Q: A glutamine on a target loop sits where VH and VL meet, touched by both. The target is an XkdN-like protein from Brevibacillus, and the binder is an antibody Fv.

Target: MTDDLLKALLDADKKPEKEVPLKRFGTFRIRALDDQEIEDSQERATFGKTVDQTKKALIMIQKATIEPDWSHPDLLAKYETQDPVKVVEKTLLPGERIKLVSEILDLSGYDIGTAVDQVKN

Starting Fv: VH: QVQLVQSGAEVKKPGSSVKVSCKASGGTDSSGLVSWVRQAPGQGLEYLGWILTTEDKTKYNEKFKGRVTITADKSTSTAYMELSSLRSEDTAVYYCARGSARRGEGYGLDYWGQGTMVTVSS VL: DVVMTQSPLSLPVTLGQPASISCRSSQSVGDSDSELNLYWFQQRPGQSPRRLIYKVSNRSSGVPDRFSGSGSGTDFTLKISRVEAEDVGVYYCMQTLHDPPTFGQGTKLEIK

Computed backbone of the complex, before any changes:
């Protein structure tokens, strides 16, 4: 086992972060989601046996975003809500949501095909 | 730290109006959302409404709709609450409050003014 | 309006002993689809309210760790592990999920 591989494995508990440019807003910062966070997003978007994929995506964006703060009090007041997921929904265009979720899933270890399927459905 | 300083106590007759001011100074970590809350003597707290000064947007508790008006003057960092058609039941201490802009704290009332006593009597 | 019901309304406590204040909402204020929107305030005699706890369980800056909040759904609790003399005052819960924000009726904490 090489020293580089050993070092990489010893560092594996860190969640990766990255910047995502959005044309309207400039740069967002996101982090990877772990298994629990993705499962929670799906659970909160499940009604009976049906998963609302749009709501799941919004919850994932809310959880993964480091910057901006979706619970900023001025945003909550502007959109007349106490739910940061609603702030995400009311702020972002559909294409921006798709871009962010795709980048979040890629950062979380999903391949391109899987990431597109998670966003489009 | 932001500090909120309110105008002084007022004595008013029934049917008149009162306008209370709330001036913010200091601090850079406060929300642009200013809330108004009142407390009748010996009683609990009652929410009146808010103004988001960056969007010039307001929302009122329906109980007071038509009687309460909340405004702001950005040039003086001052918010105002005006309550009209005063009744004896409006006798209370009136507070302004602002939330923190610190990450993850949400829509809370972290900074409070000293309160303004409004007494309504004939 | 969402009614917030506190219990007890009067709470005499011996110095150094624990205290517990219950807050119950008439509607859920912290379900699985939204952030918990439950706050606790302390009002010392003759003073403005002071925020103690935000979002159910998070202490505000400068609040001693003997204060803790917990709960979910409609049932919430503020605990003081060891009551000190400066804890005398009235404690209020507040929900912000439903318009208008509403407060509990208050719990007066006294040293007996």
């Amino acid at each position: 086992m090489t020293d580089d591989l050993l070092k990489a494995l010893l560092d594996a508990d860190k969640k990766p972060e990255k910047e995502v440019p959005l044309k309207r807003f400039g740069t967002f910062r996101i982090r990877a989601l772990d298994d629990q966070e993705i499962e929670d997003s799906q659970e909160r978007a499940t009604f009976g046996k049906t998963v609302d994929q749009t709501k799941k995506a919004l919850i994932m964006i809310q959880k993964a975003t480091i910057e901006p703060d979706w619970s900023h009090p001025d945003l909550l007041a502007k959109y007349e809500t106490q739910d940061p997921v609603k702030v995400v929904e009311k702020t972002l265009l559909p294409g921006e949501r798709i871009k962010l979720v795709s980048e979040i899933l890629d950062l979380s270890g999903y391949d391109i095909g899987t990431a597109v399927d998670q966003v489009k459905n | 730290q932001v500090q909120l300083v309110q105008s002084g106590a007022e004595v008013k007759k029934p049917g008149s109006s009162v306008k209370v001011s709330c001036k913010a100074s200091g601090g850079t970590d406060s929300s642009g959302l200013v809330s108004w809350v009142r407390q009748a003597p010996g009683q609990g707290l009652e929410y009146l409404g808010w103004i988001l000064t960056t969007e010039d947007k307001t929302k009122y508790n329906e109980k007071f709709k038509g009687r309460v008006t909340i405004t702001a003057d950005k040039s003086t960092s001052t918010a105002y609450m005006e309550l009209s058609s005063l009744r004896s039941e409006d006798t209370a201490v009136y507070y302004c409050a602002r939330g923190s802009a610190r990450r993850g704290e949400g829509y809370g009332l972290d900074y409070w003014g000293q309160g303004t006593m409004v007494t309504v009597s004939s | 309006d969402v009614v917030m019901t506190q219990s007890p309304l009067s709470l005499p406590v011996t110095l150094g002993q624990p205290a517990s204040i219950s807050c119950r909402s008439s509607q859920s204020v912290g379900d699985s689809d939204s952030e918990l929107n439950l706050y606790w305030f302390q009002q010392r005699p003759g003073q403005s309210p002071r925020r103690l706890i935000y979002k159910v369980s998070n202490r505000s800056s400068g609040v001693p760790d003997r204060f803790s909040g917990s709960g979910s759904g409609t049932d919430f609790t503020l605990k003081i592990s060891r009551v000190e003399a400066e804890d005398v005052g009235v404690y209020y819960c507040m929900q912000t999920l439903h318009d208008p924000p509403t407060f509990g009726q208050g719990t007066k904490l006294e040293i007996k």

How are the mutants judged?

A: Each is compared with the baseline, the best design so far. All structures and outcomes come from computation, and none from experiment. Numbering is sequential along each chain and follows no antibody scheme.

Q: What does VH S31M/S100F do?

A: Predicted binding is reduced. VH Ser31 in CDR-H1 rests against target Pro73 and hydrogen-bonds to Asp74, while VH Ser100 in CDR-H3 grazes Pro73. Larger, nonpolar side chains may fit poorly here, but the mutant has no reliable pose to show it.

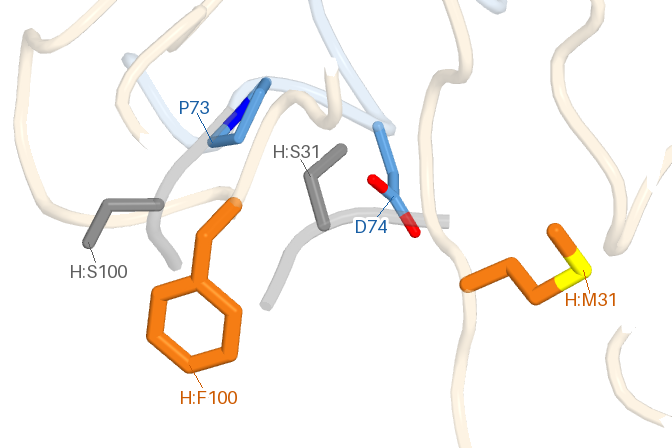
VH S31M/S100F overlaid on the baseline pose near target Pro73 and Asp74, with old side chains gray, new ones orange and target residues blue. Throughout, dashed lines are the polar contacts of just the one model drawn; the text follows the consensus of the predictions, so the two can differ.

Q: And VH E55W/K57V, in CDR-H2?

A: This mutant is inferior by the score. VH Glu55 lies against target Lys78, and VH Lys57 bonds to that residue's backbone and forms a salt bridge with target Glu80. The new arrangement is uncertain, but losing complementary charges is a plausible cost.

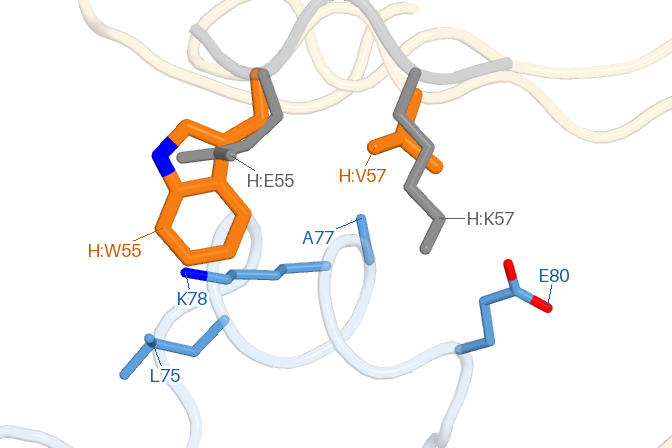
VH E55W/K57V overlaid on the baseline pose beside target Lys78 and Glu80.

Q: What about VH R102G, in CDR-H3?

A: Predicted affinity falls. VH Arg102 only brushes target Asp69, and the mutant cannot be placed reliably, so contacts explain little. Glycine may loosen the loop.

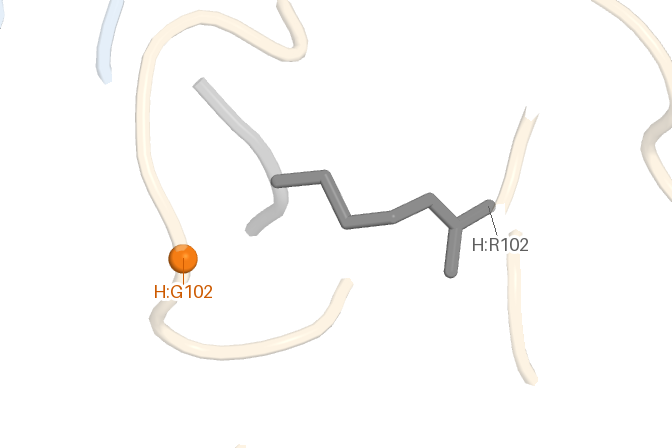
VH R102G, with no target residue near enough to draw.

Q: How does VH G32K/G104F fare?

A: It reduces predicted binding. Both glycines make backbone hydrogen bonds, VH Gly32 to target Asp74 and VH Gly104 to target Asp69. Bulky replacements could disturb either close approach, though their placement is unresolved.

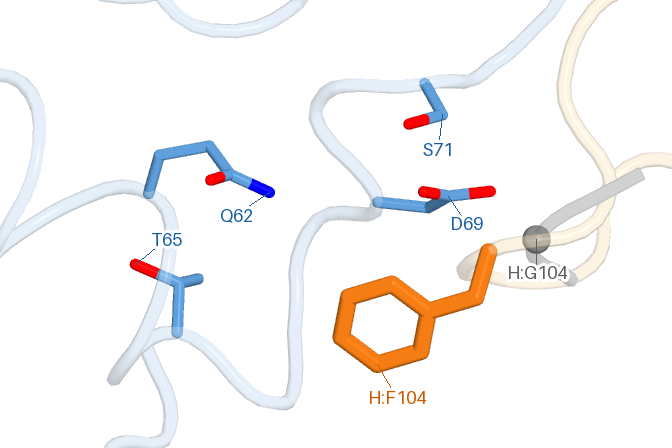
VH G104F among target Gln62, Thr65, Asp69 and Ser71.

Q: And VH G32N alone?

A: Predicted affinity rises, making this the baseline. VH Asn32 keeps the backbone bond to target Asp74 and adds side-chain hydrogen bonding and packing there. An amide donating to a carboxylate plausibly explains the gain. Meanwhile, contact with target Gln82 shifts from VL Thr96 to VL Leu97.

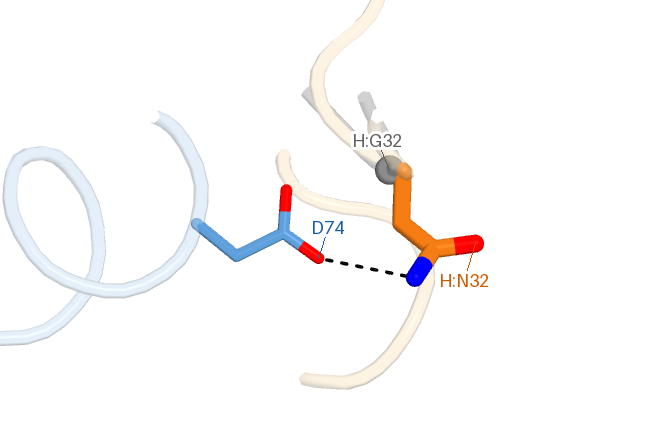
VH G32N beside target Asp74.

Q: What happens with VH S31F and VL S32Q?

A: Predicted binding is greatly reduced. Phenylalanine cannot reproduce the side-chain hydrogen bond from VH Ser31 to target Asp74. VL Ser32, in CDR-L1, only skims target Arg44 beforehand. No dependable pose emerges, and either mutation could be responsible.

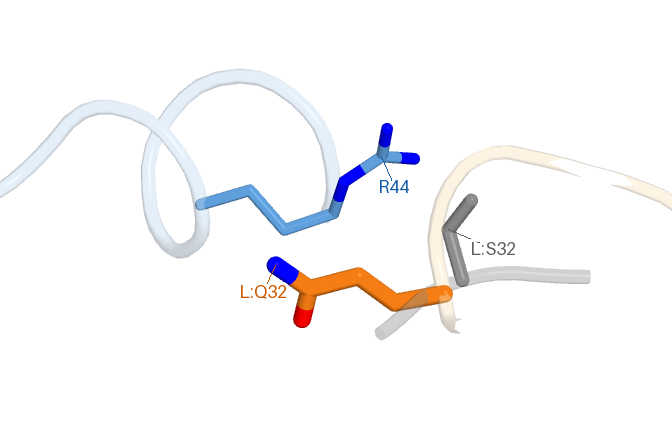
VL S32Q near target Arg44.

Q: And VH L33F with VL S32E?

A: The pair is far inferior by the score. VH Leu33 sits against target Ala77, where a rigid ring may be too large. Glutamate near target Arg44 looks chemically attractive, but the mutant's geometry is too uncertain to show any pairing.

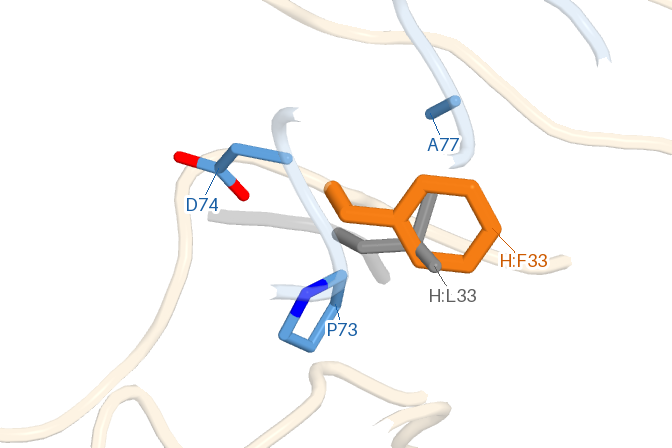
VH L33F near target Pro73, Asp74 and Ala77.

Q: What of VH S31N with VL T96L?

A: Predicted affinity falls sharply. This replaces the serine beside target Pro73 and Asp74 and a CDR-L3 threonine that now just reaches target Gln82. The new contacts are unknown. Every mutant altering VH Ser31 loses ground, suggesting that its small size matters, although each carries another mutation.

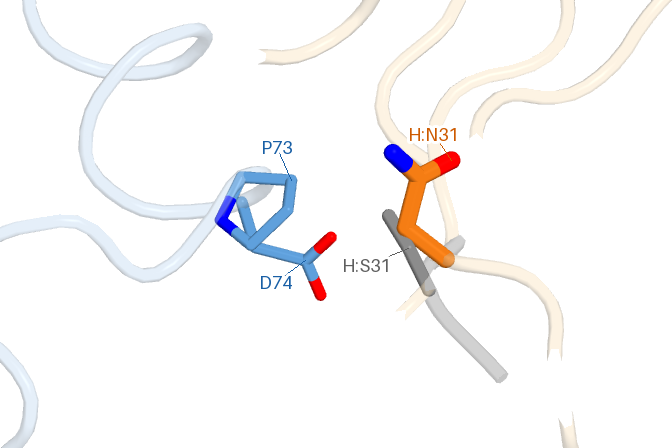
VH S31N beside target Pro73 and Asp74.

Q: How about VH W50L, in CDR-H2?

A: Predicted binding is much reduced. VH Trp50 covers target Ala77, and the mutant has no settled pose. The broad indole probably supplies packing, and perhaps support for neighboring loops, that leucine cannot.

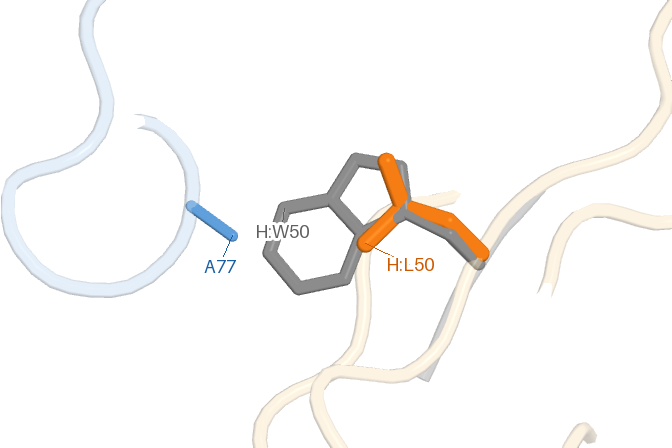
VH W50L overlaid on the baseline pose at target Ala77.

Q: And VL K55L, in CDR-L2?

A: It is inferior by the score. VL Lys55 has only glancing contact with target Ser71, and leucine's placement is unclear, so the contacts leave this unexplained.

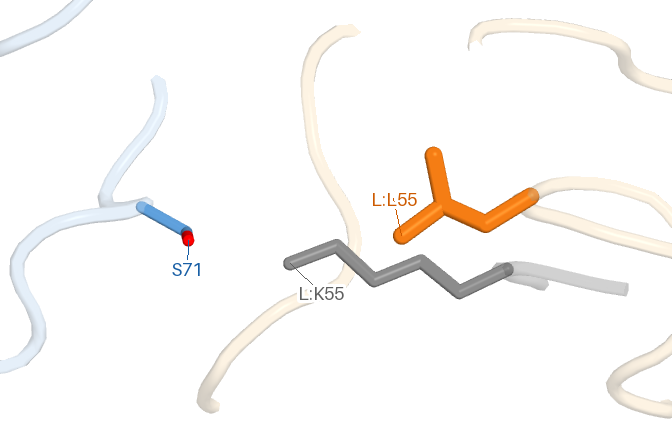
VL K55L near target Ser71.

Q: What does VH S100F do by itself?

A: Predicted affinity falls. Serine hardly reaches target Pro73, so there is little contact to lose. The ring may crowd CDR-H3, though no trustworthy pose confirms that. The baseline still carries only VH G32N.

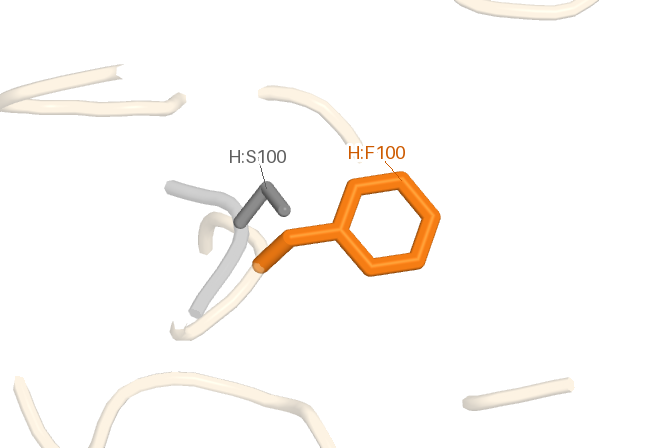
VH S100F, with no target residue within drawing range.

Q: And VH Y107S, in the same loop?

A: Predicted binding is improved, and the mutation is kept. VH Tyr107 leans on target Gln82, whereas serine hydrogen-bonds to it. A short polar side chain may suit that amide better than tyrosine's long, hydroxyl-tipped ring.

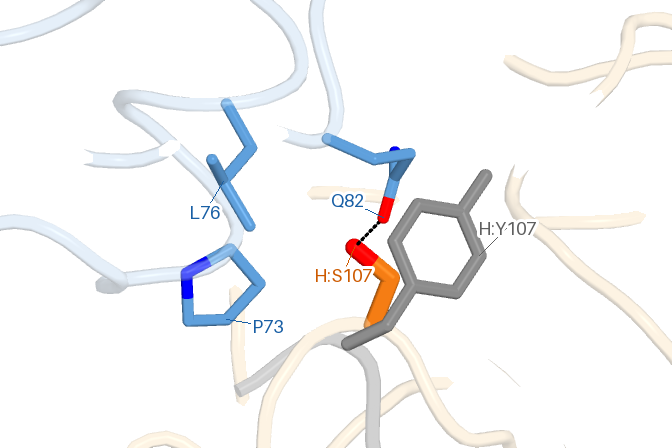
VH Y107S near target Pro73, Leu76 and Gln82.

Q: What comes of VH G99N/S107F?

A: This mutant is superior by the score, and both mutations carry forward. VH Asn99 meets target Pro73, where glycine has no steady contact. VH Phe107 trades serine's hydrogen bond for packing against target Leu76, Ala77 and Gln82. That largely nonpolar patch seems suited to a plain ring, but the credit cannot be divided.

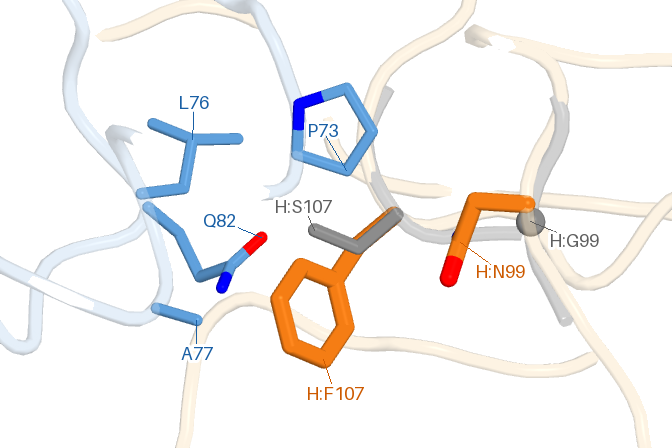
VH G99N/S107F with target Pro73, Leu76, Ala77 and Gln82.

Q: How does VL D31T/L97M compare?

A: Predicted affinity rises, and the pair joins the baseline. VL Asp31 has no lasting contact, while threonine settles against target Asp83, possibly also easing repulsion between acids. VL Met97, like the leucine in the preceding baseline, only brushes target Gln82. Elsewhere, VH Leu52 gains contact with target Ala77.

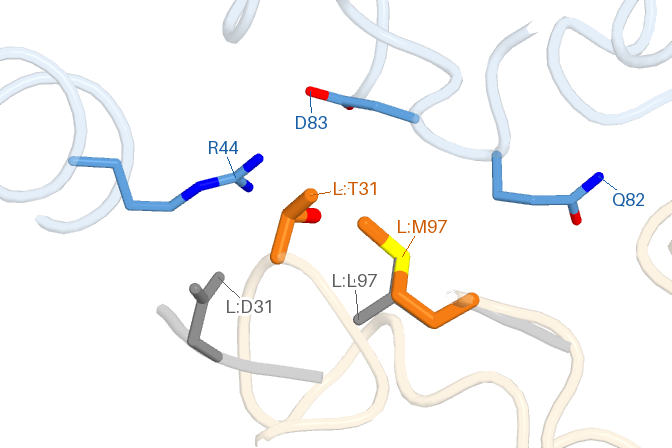
VL D31T/L97M near target Arg44, Gln82 and Asp83, with the old binder overlaid on the new pose.

Q: And VH F107Y with VL T31N?

A: Predicted binding is reduced, so the baseline stands. VH Tyr107 keeps phenylalanine's contacts with target Pro73, Leu76 and Gln82 but loses Ala77. VL Asn31 replaces packing against target Asp83 with a hydrogen bond. A poorly accommodated tyrosine hydroxyl would fit all the results at VH 107, although the VL mutation may contribute.

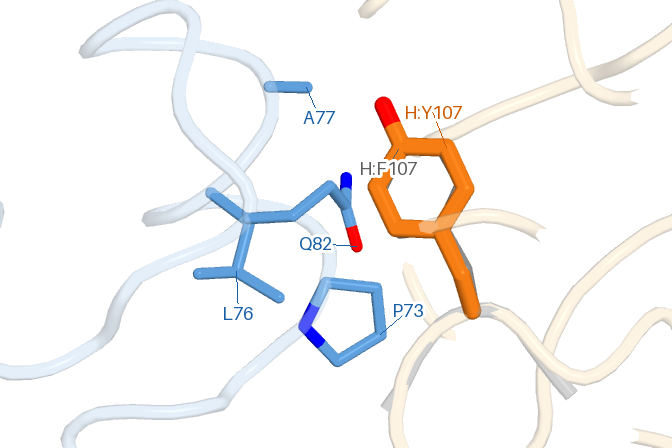
VH F107Y among target Pro73, Leu76, Ala77 and Gln82.

Q: What about VL G30E/S34G, in CDR-L1?

A: Predicted binding is improved, and both are kept. Neither old residue contacts the target steadily. VL Glu30 now forms a salt bridge with target Arg44, which VL Gly34 grazes. VL Thr31 also reaches target Pro84, the VL Ser32 backbone bonds to target Asp83, and VH Lys57 regains its bond to the target Lys78 backbone. Charge pairing and a resettled loop may both help.

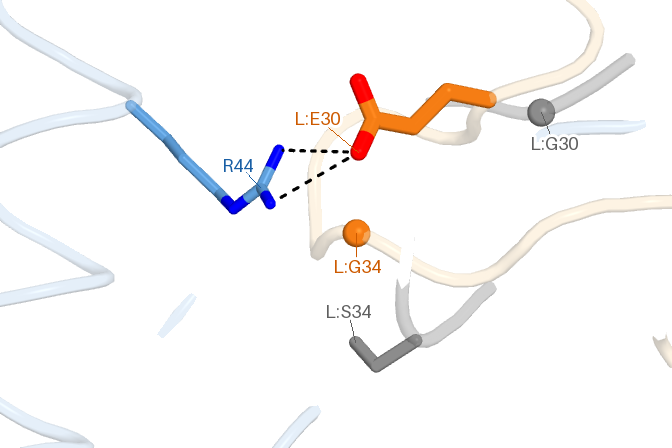
VL G30E/S34G beside target Arg44.

Q: Which design ranks highest overall?

A: That last mutant, which is far superior to the start by the score and has a confidently predicted interface. It carries VH G32N/G99N/Y107F and VL G30E/D31T/S34G/L97M.

Final Fv: VH: QVQLVQSGAEVKKPGSSVKVSCKASGGTDSSNLVSWVRQAPGQGLEYLGWILTTEDKTKYNEKFKGRVTITADKSTSTAYMELSSLRSEDTAVYYCARNSARRGEGFGLDYWGQGTMVTVSS VL: DVVMTQSPLSLPVTLGQPASISCRSSQSVETSDGELNLYWFQQRPGQSPRRLIYKVSNRSSGVPDRFSGSGSGTDFTLKISRVEAEDVGVYYCMQTMHDPPTFGQGTKLEIK

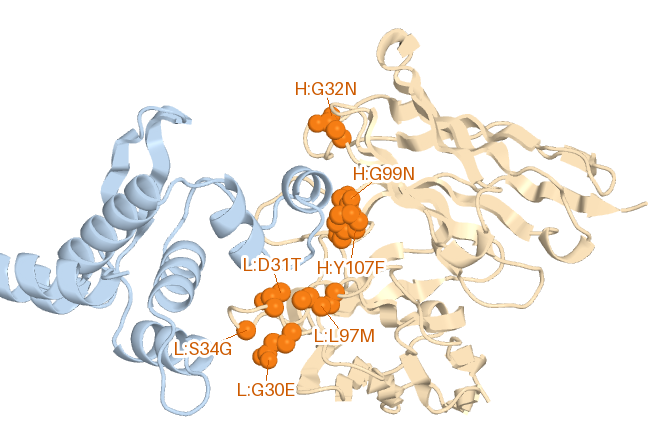
The whole final complex, with the target pale blue, the binder pale orange and side chains that differ from the start as orange spheres.

Q: So what does this target want from a binder?

A: Over target Pro73, Leu76 and Ala77, the predictions favor aromatic packing from VH Trp50 and Phe107, flanked by VH Leu52. Compact polar residues border that patch: VH Ser31 and Asn99 at target Pro73, and VH Asn32 as a hydrogen-bond donor to target Asp74.

Farther out, they favor complementary charges, with VH Glu55 facing target Lys78, VH Lys57 facing target Glu80, and VL Glu30 facing target Arg44. VH Arg103 and Gly104 hold the target loop from Thr65 to Asp69 through hydrogen bonds involving backbone atoms. Target Gln82 lies between VH Phe107 and VL Asn37 and Met97, and a small neutral threonine at VL 31 suits target Asp83 and Pro84.

The predictions disfavor leucine at VH 50 or VL 55, glycine at VH 102, phenylalanine at VH 100 and tyrosine at VH 107. Paired mutations also argue, less directly, against enlarging VH 31, 33 or 104, or stripping the charges from VH 55 and 57.